# Nanobody variants against CcdB

Target, bacterial protein CcdB: MSKRVLVVDDSNLMRHCIVSCLAEAGHSVVGKARDGGEAVALYRELLPDVVTMDVTMRGKDGIAAAREILDFDPGASIVFYTLIEGPGIAKQLKEIPMLNVIRKGDEQELLRALEAKA

Starting nanobody (numbered sequentially along the chain): EVQLLESGGGEVQPGGSLRLSCAASGFTVSESRMSWYRQAPGKQREWVSVINIKGETAYAESVKGRFTISRDNAKNTLYLQMSSLRAEDTAVYYCAKQRKTRPGNSYYWGQGTLVTVKP

Co-folded model of the target and the binder:
Amino acid sequence: MSKRVLVVDDSNLMRHCIVSCLAEAGHSVVGKARDGGEAVALYRELLPDVVTMDVTMRGKDGIAAAREILDFDPGASIVFYTLIEGPGIAKQLKEIPMLNVIRKGDEQELLRALEAKA
Amino acid sequence: EVQLLESGGGEVQPGGSLRLSCAASGFTVSESRMSWYRQAPGKQREWVSVINIKGETAYAESVKGRFTISRDNAKNTLYLQMSSLRAEDTAVYYCAKQRKTRPGNSYYWGQGTLVTVKP
């Protein structure tokens, strides 16, 4: 089923790639954000089905954005699509409930995560 | 068991109004993210509106300003107030309950109620 997706990444190239990948799979990209602050603001406006979230961004990072989004909307679905470097980030990601983390470049895993069944 | 029963559909003239209801059982409407979807003949089911646990709402651009999602917690019922109806609003309307909070959340669906806007 088509999902309403908010795409969050500070790289113009990466956002374009993610948007193209999702559109080819039949999903609707309803918003695009370049940092955690934009992500939170657009989430409140759009209430998307899922957020694809980069972790490392200037200003508010993806972990802080995810925590704010979940505080605002406990039913939010967030997929981290990012490079995971080092144990500090891995530990922080484990503390976020209902976590799904996909390494950048793994488009098939990203699409499978958006199709995950209960 | 989760059950959703839509009602309130019917035939209406362009510019008219309808209120759709979705009676829920097996869960508390105010404790779930609830949505309306619609499906026109020969088209894919499309999102119309959502209300989250905290009562915040969002709408598809095509219906913004014309449709209002709401709920009545005492009756455990979700509503869609539709006004300024157009021919392109003709569809089967479905109530949907968020099933899970993980990525790609699935939904529980009602059986739908038909709305026909006469040309």

All structures and outcomes here were computed predictions, not experimental measurements.

Mutant 1. The nanobody received Ala58→Lys + Arg99→Lys + Gly104→Pro. In CDR2, Ala58 had rested on target Leu46 and Leu47. In CDR3, Arg99 had met target Ala118, and the Gly104 backbone had hydrogen-bonded to target Lys3. Predicted affinity fell far below the starting baseline. No reliable pose emerged; lysine may have crowded the leucines, or proline distorted the loop.

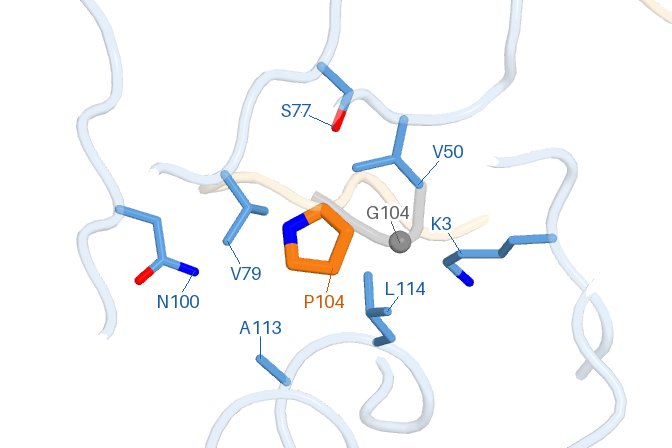
Gly104→Pro near target Lys3, Ser77 and Ala113, with the old residue gray, the new orange and the target blue. Each close-up shows one of several predicted models, with close polar atoms joined by dashes; the text goes by what most predictions agree on, which may be fewer bonds.

Mutant 2. Asn105→Ile changed a CDR3 residue that had grazed target Lys3, Gly75 and Ser77. It produced tighter predicted binding and became the baseline. Ile105 lay against target Asp49 and Ser77, and its backbone hydrogen-bonded to target Lys3. The branched side chain probably seated this loop more snugly.

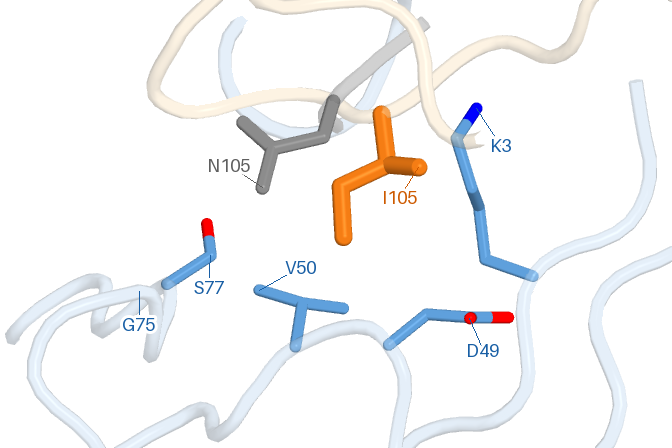
Asn105→Ile near target Lys3, Asp49 and Ser77.

Mutant 3. Thr57→Val + Arg102→Leu + Ile105→Arg altered a faint CDR2 contact with target Leu47, a CDR3 contact with target Met98, and the packing on target Asp49 and Ser77. The combination was a large setback for predicted binding. The complex could not be placed confidently. Arg105 may have been repelled by target Lys3, though its effect was not isolated.

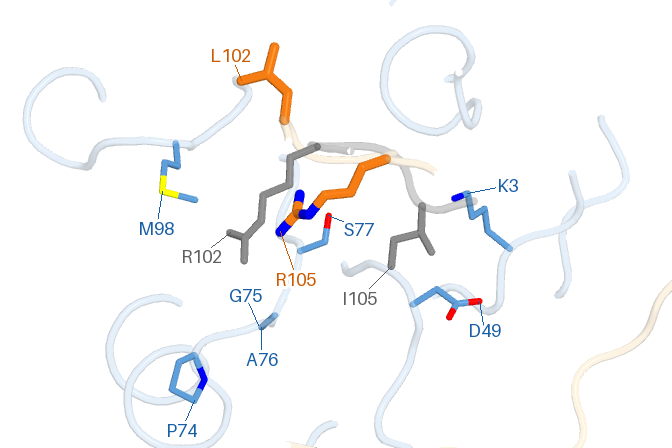
Ile105→Arg and Arg102→Leu near target Lys3, Asp49 and Met98.

Mutant 4. Val50→Ile + Lys54→Trp + Ala58→Leu enlarged three CDR2 residues. Val50 and Ala58 had touched target Leu47, while Lys54 had lain on target Phe72 and hydrogen-bonded to the Asp71 and Phe72 backbone. The computed effect on binding was strongly unfavorable. No dependable pose remained, perhaps because this patch lacked room for the added bulk.

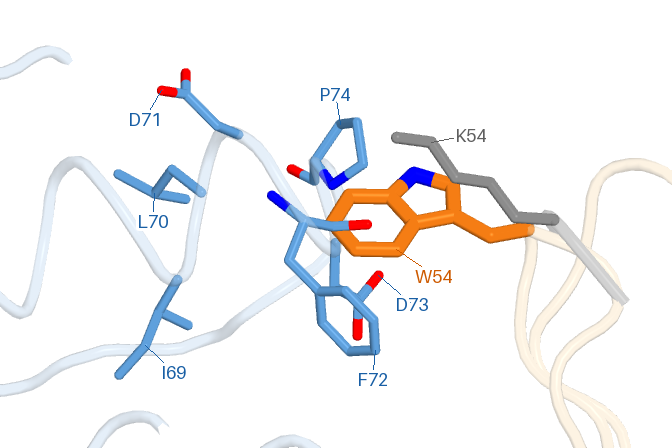
Lys54→Trp overlaid on the earlier pose, near target Asp71 and Phe72.

Mutant 5. Arg33→His + Asn52→Tyr + Ile105→Val spanned all three CDRs. Arg33 in CDR1 had salt-bridged to target Asp73 and hydrogen-bonded to the Leu47 and Pro48 backbone. Asn52 had brushed target Leu47 and Asp73; Ile105 had contacted target Lys3, Asp49 and Ser77. In silico, affinity declined sharply. The pose was unresolved, but histidine, shorter and mostly uncharged, plausibly could not replace arginine's bonds.

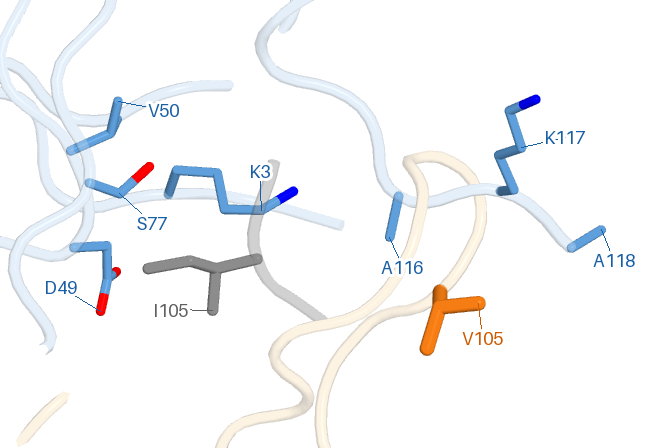
Ile105→Val overlaid on the earlier pose, near target Lys3, Asp49 and Ser77.

Mutant 6. Arg99→Tyr replaced a CDR3 residue with no persistent target contact in the baseline. Predicted binding was about equivalent. Tyr99 reached target Ala118, while Ile105 lost its packing on target Ser77, so gain and loss may have cancelled.

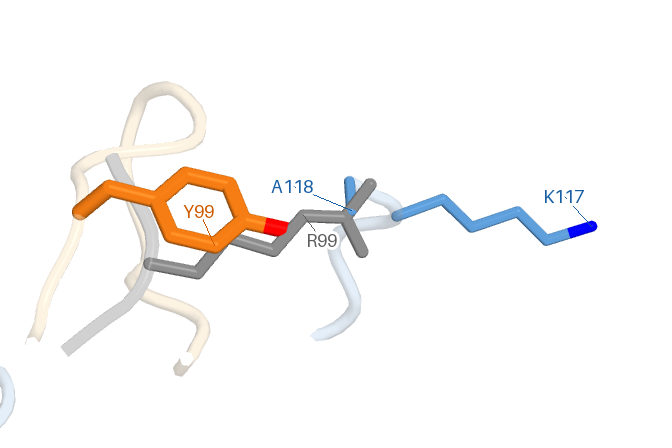
Arg99→Tyr near target Lys117 and Ala118.

Mutant 7. Lys54→Ile + Gln98→Asn changed the CDR2 lysine bonded to target Asp71 and Phe72, and a CDR3 residue skimming target Gly75. The pair was a major setback for modelled binding and gave no trustworthy pose. One possible cause was that isoleucine's side chain cannot donate hydrogen bonds to backbone carbonyls.

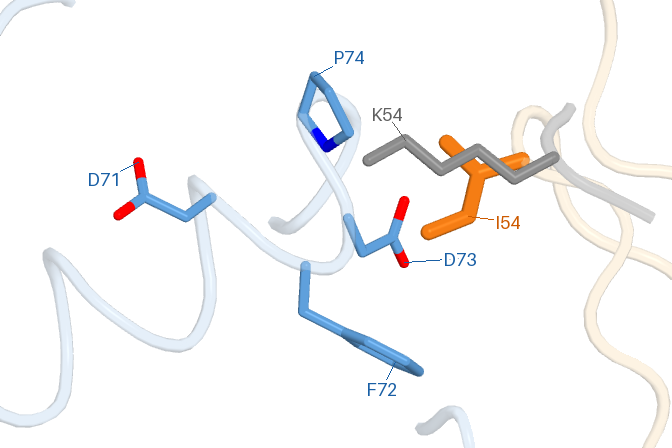
Lys54→Ile overlaid on the earlier pose, near target Asp71 and Phe72.

Mutant 8. Glu56→Tyr + Arg99→Asp + Pro103→Tyr came next. Glu56 in CDR2 had leaned on target Phe72, and Arg99 had lacked a steady partner. Pro103 in CDR3 had contacted target Val79, Asn100 and Ala113, with a backbone hydrogen bond to Ser77. The predicted effect on binding was favorable, and all three substitutions entered the baseline. Tyr56 stayed on target Phe72, Asp99 remained free, and Tyr103 made only glancing contacts. Binder Gln98, Lys100 and Tyr107 gained contacts with target Asp49, Ala76 and Met1, respectively. Aromatic pairing or a resettled CDR3 could have explained the gain.

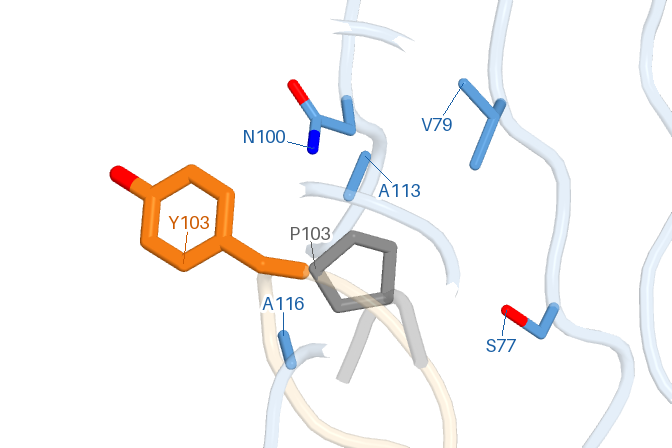
Pro103→Tyr near target Val79, Asn100 and Ala113.

Mutant 9. Ile53→Val + Thr101→Ser + Arg102→Gly shortened an unengaged CDR2 residue and two CDR3 residues grazing target Met98. Computed affinity was on par with the baseline. The replacements remained peripheral, which probably explained the tolerance, although binder Arg33 and Gln98 lost bonds to target Asp49.

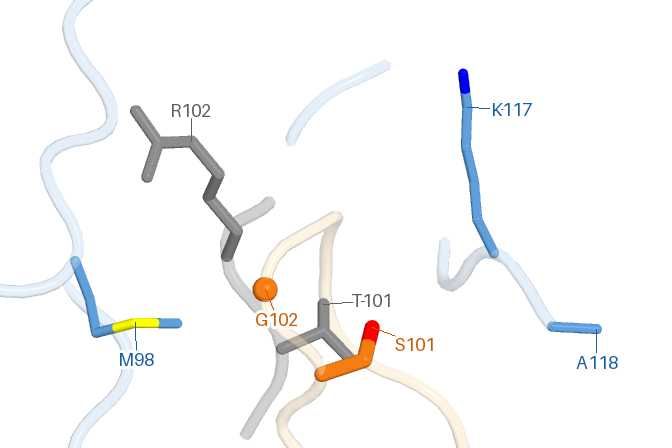
Arg102→Gly and Thr101→Ser near target Met98 and Lys117.

Mutant 10. Asn52→Leu + Ile53→Gln + Thr57→Ile altered CDR2, where Asn52 had rested on target Asp73, Ile53 had been unengaged and Thr57 had brushed target Leu47. Predicted binding was looser than the baseline's. Leu52 contacted target Leu47 and Asp73, while target Asp49 lost its salt bridge to binder Arg33 and gained a hydrogen bond from framework Tyr37. Placing leucine against a carboxylate may have been costly.

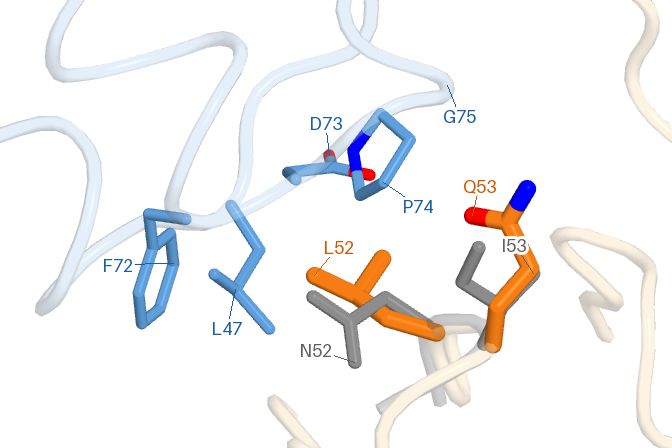
Asn52→Leu and Ile53→Gln near target Leu47, Asp73 and Pro74.

Mutant 11. Lys100→Arg + Tyr103→Lys + Gly104→Phe altered CDR3. Lys100 had lain on target Gly75, Ala76 and Met98, hydrogen-bonding to the Ala76 backbone; the other two had skimmed target Ala113 and its surroundings. The change was neutral for predicted binding. Arg100 hydrogen-bonded to target Ser77, and Phe104 met target Lys117. Arginine probably preserved lysine's role as a long, charged donor.

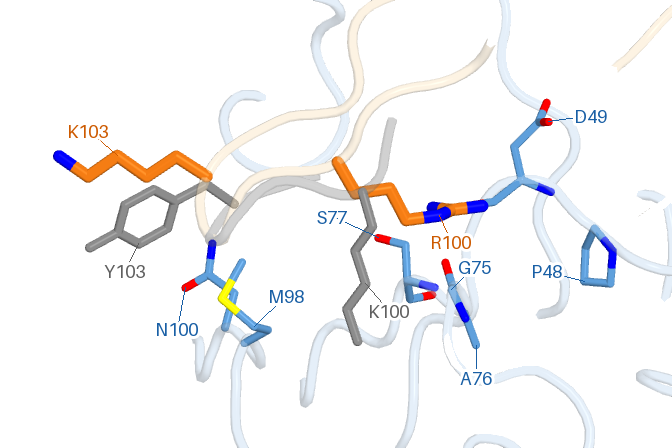
Lys100→Arg and Tyr103→Lys near target Ala76, Ser77 and Asn100.

Mutant 12. Ile53→Thr + Thr101→Ser + Ile105→Ala changed a free CDR2 residue, a light contact with target Met98, and the side chain on target Asp49 and Ser77. The modelled effect on binding was neutral. Thr53 stayed free, and Ser101 and Ala105 scarcely reached the target. The lost contacts did not explain this tolerance, which suggested that Ile105 was dispensable in this setting.

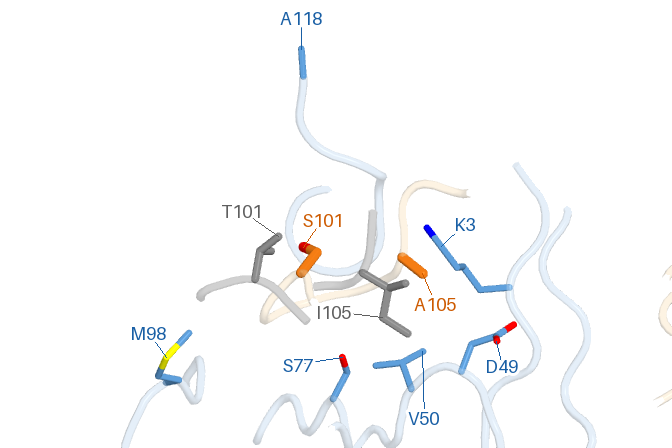
Ile105→Ala and Thr101→Ser near target Asp49, Ser77 and Met98.

Mutant 13. Thr57→Ile + Lys100→Trp + Tyr107→Leu followed. Thr57 had grazed target Leu47, and Lys100 had engaged target Gly75, Ala76 and Met98. Tyr107 in CDR3 had covered target Met1 and Lys3 and hydrogen-bonded to Asp49. In silico, affinity dropped far below the baseline. No convincing pose formed, possibly because both CDR3 hydrogen-bonding side chains were replaced together.

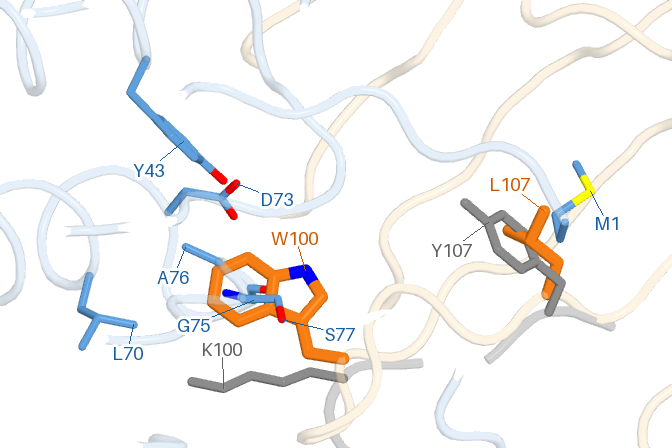
Lys100→Trp and Tyr107→Leu overlaid on the earlier pose, near target Met1, Gly75 and Ala76.

Mutant 14. Asn52→Thr + Tyr56→Leu changed the CDR2 residues lying on target Asp73 and Phe72. The pair produced tighter predicted binding and became the baseline. Each kept its partner and also reached target Leu47, so broader nonpolar packing may have helped. Binder Arg33 gained contact with target Gly75 and left the like charge of target Arg4, but lost its bridge to Asp49.

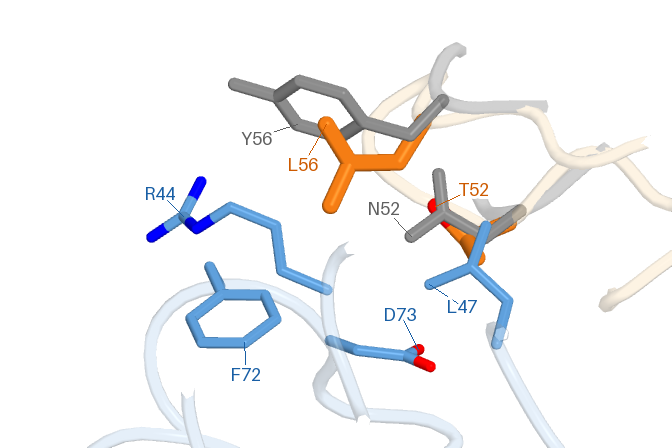
Asn52→Thr and Tyr56→Leu near target Leu47, Phe72 and Asp73.

Mutant 15. Leu56→Tyr + Thr57→Ser + Gly104→Lys was tried. Leu56 had touched target Leu47 and Phe72, Thr57 had brushed target Leu47, and Gly104 had skimmed target Ala113 and Glu115. The set improved predicted binding and was carried forward. Tyr56 retained target Phe72, Ser57 remained marginal, and binder Lys100 gained a hydrogen bond to the target Gly75 backbone. Lys104 only grazed target Arg112, Ala113 and Glu115. The new bond may have helped, but no single substitution could be credited.

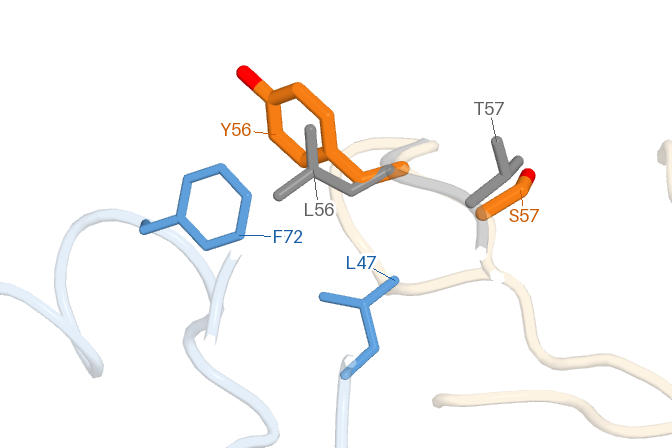
Leu56→Tyr and Thr57→Ser near target Leu47 and Phe72.

Mutant 16. Ile53→Trp + Lys104→Trp replaced a CDR2 residue now resting on target Pro74 and the CDR3 lysine beside target Arg112, Ala113 and Glu115. The predicted effect on binding was strongly unfavorable. Trp53 covered target Pro74 and Gly75, and Trp104 met target Lys117, while binder Arg33 and Lys100 lost their contacts with target Gly75. The added bulk may have displaced more useful interactions.

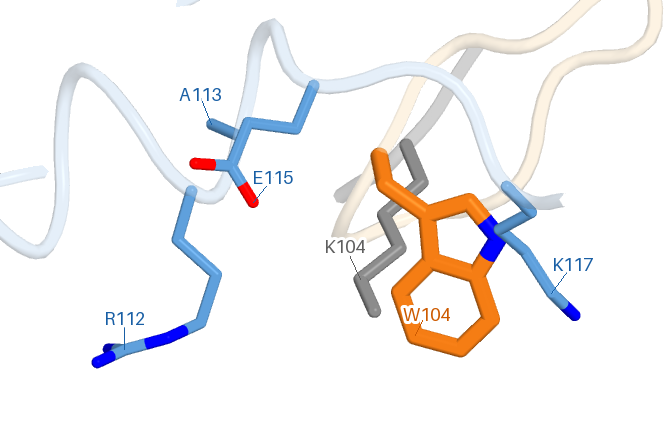
Lys104→Trp near target Arg112, Glu115 and Lys117.

Mutant 15 was the best design overall, with predicted binding far better than the start: EVQLLESGGGEVQPGGSLRLSCAASGFTVSESRMSWYRQAPGKQREWVSVITIKGYSAYAESVKGRFTISRDNAKNTLYLQMSSLRAEDTAVYYCAKQDKTRYKISYYWGQGTLVTVKP

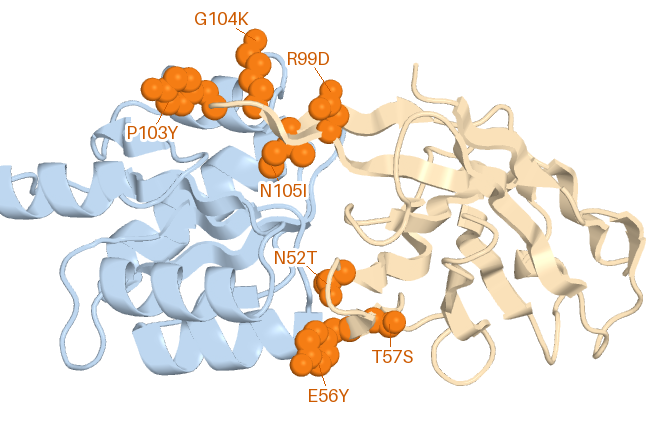
The final complex, with the target pale blue, the binder pale orange and side chains differing from the start as orange spheres.

The predictions favored a binder that offered long, positively charged hydrogen-bond donors to the target's loops. Arg33 engaged target Tyr43, Asp73 and the Leu47–Pro48 backbone, Lys54 the target Asp71 backbone, and Lys100 the target Gly75–Ala76 backbone, with arginine apparently tolerated at 100. Compact binder residues Val50, Thr52 and Ala58 suited target Leu47, and tyrosine or leucine at 56 suited target Phe72. Binder Ile105 fitted against target Lys3, Val50 and Ser77, though it did not appear essential. Aromatic binder residues completed the interface: Tyr107 on target Met1, Lys3 and Asp49, and framework Trp47 and Trp109 on target Arg4 and Met1, respectively.

Binder positions 99 and 101–103 accepted some variation. The predictions disfavored combinations that removed the donors at 33, 54, 100 or 107, enlarged 50 or 58, put proline at 104 or arginine at 105, or placed tryptophan at both 53 and 104. These substitutions were tested only in groups, so their individual costs remained uncertain.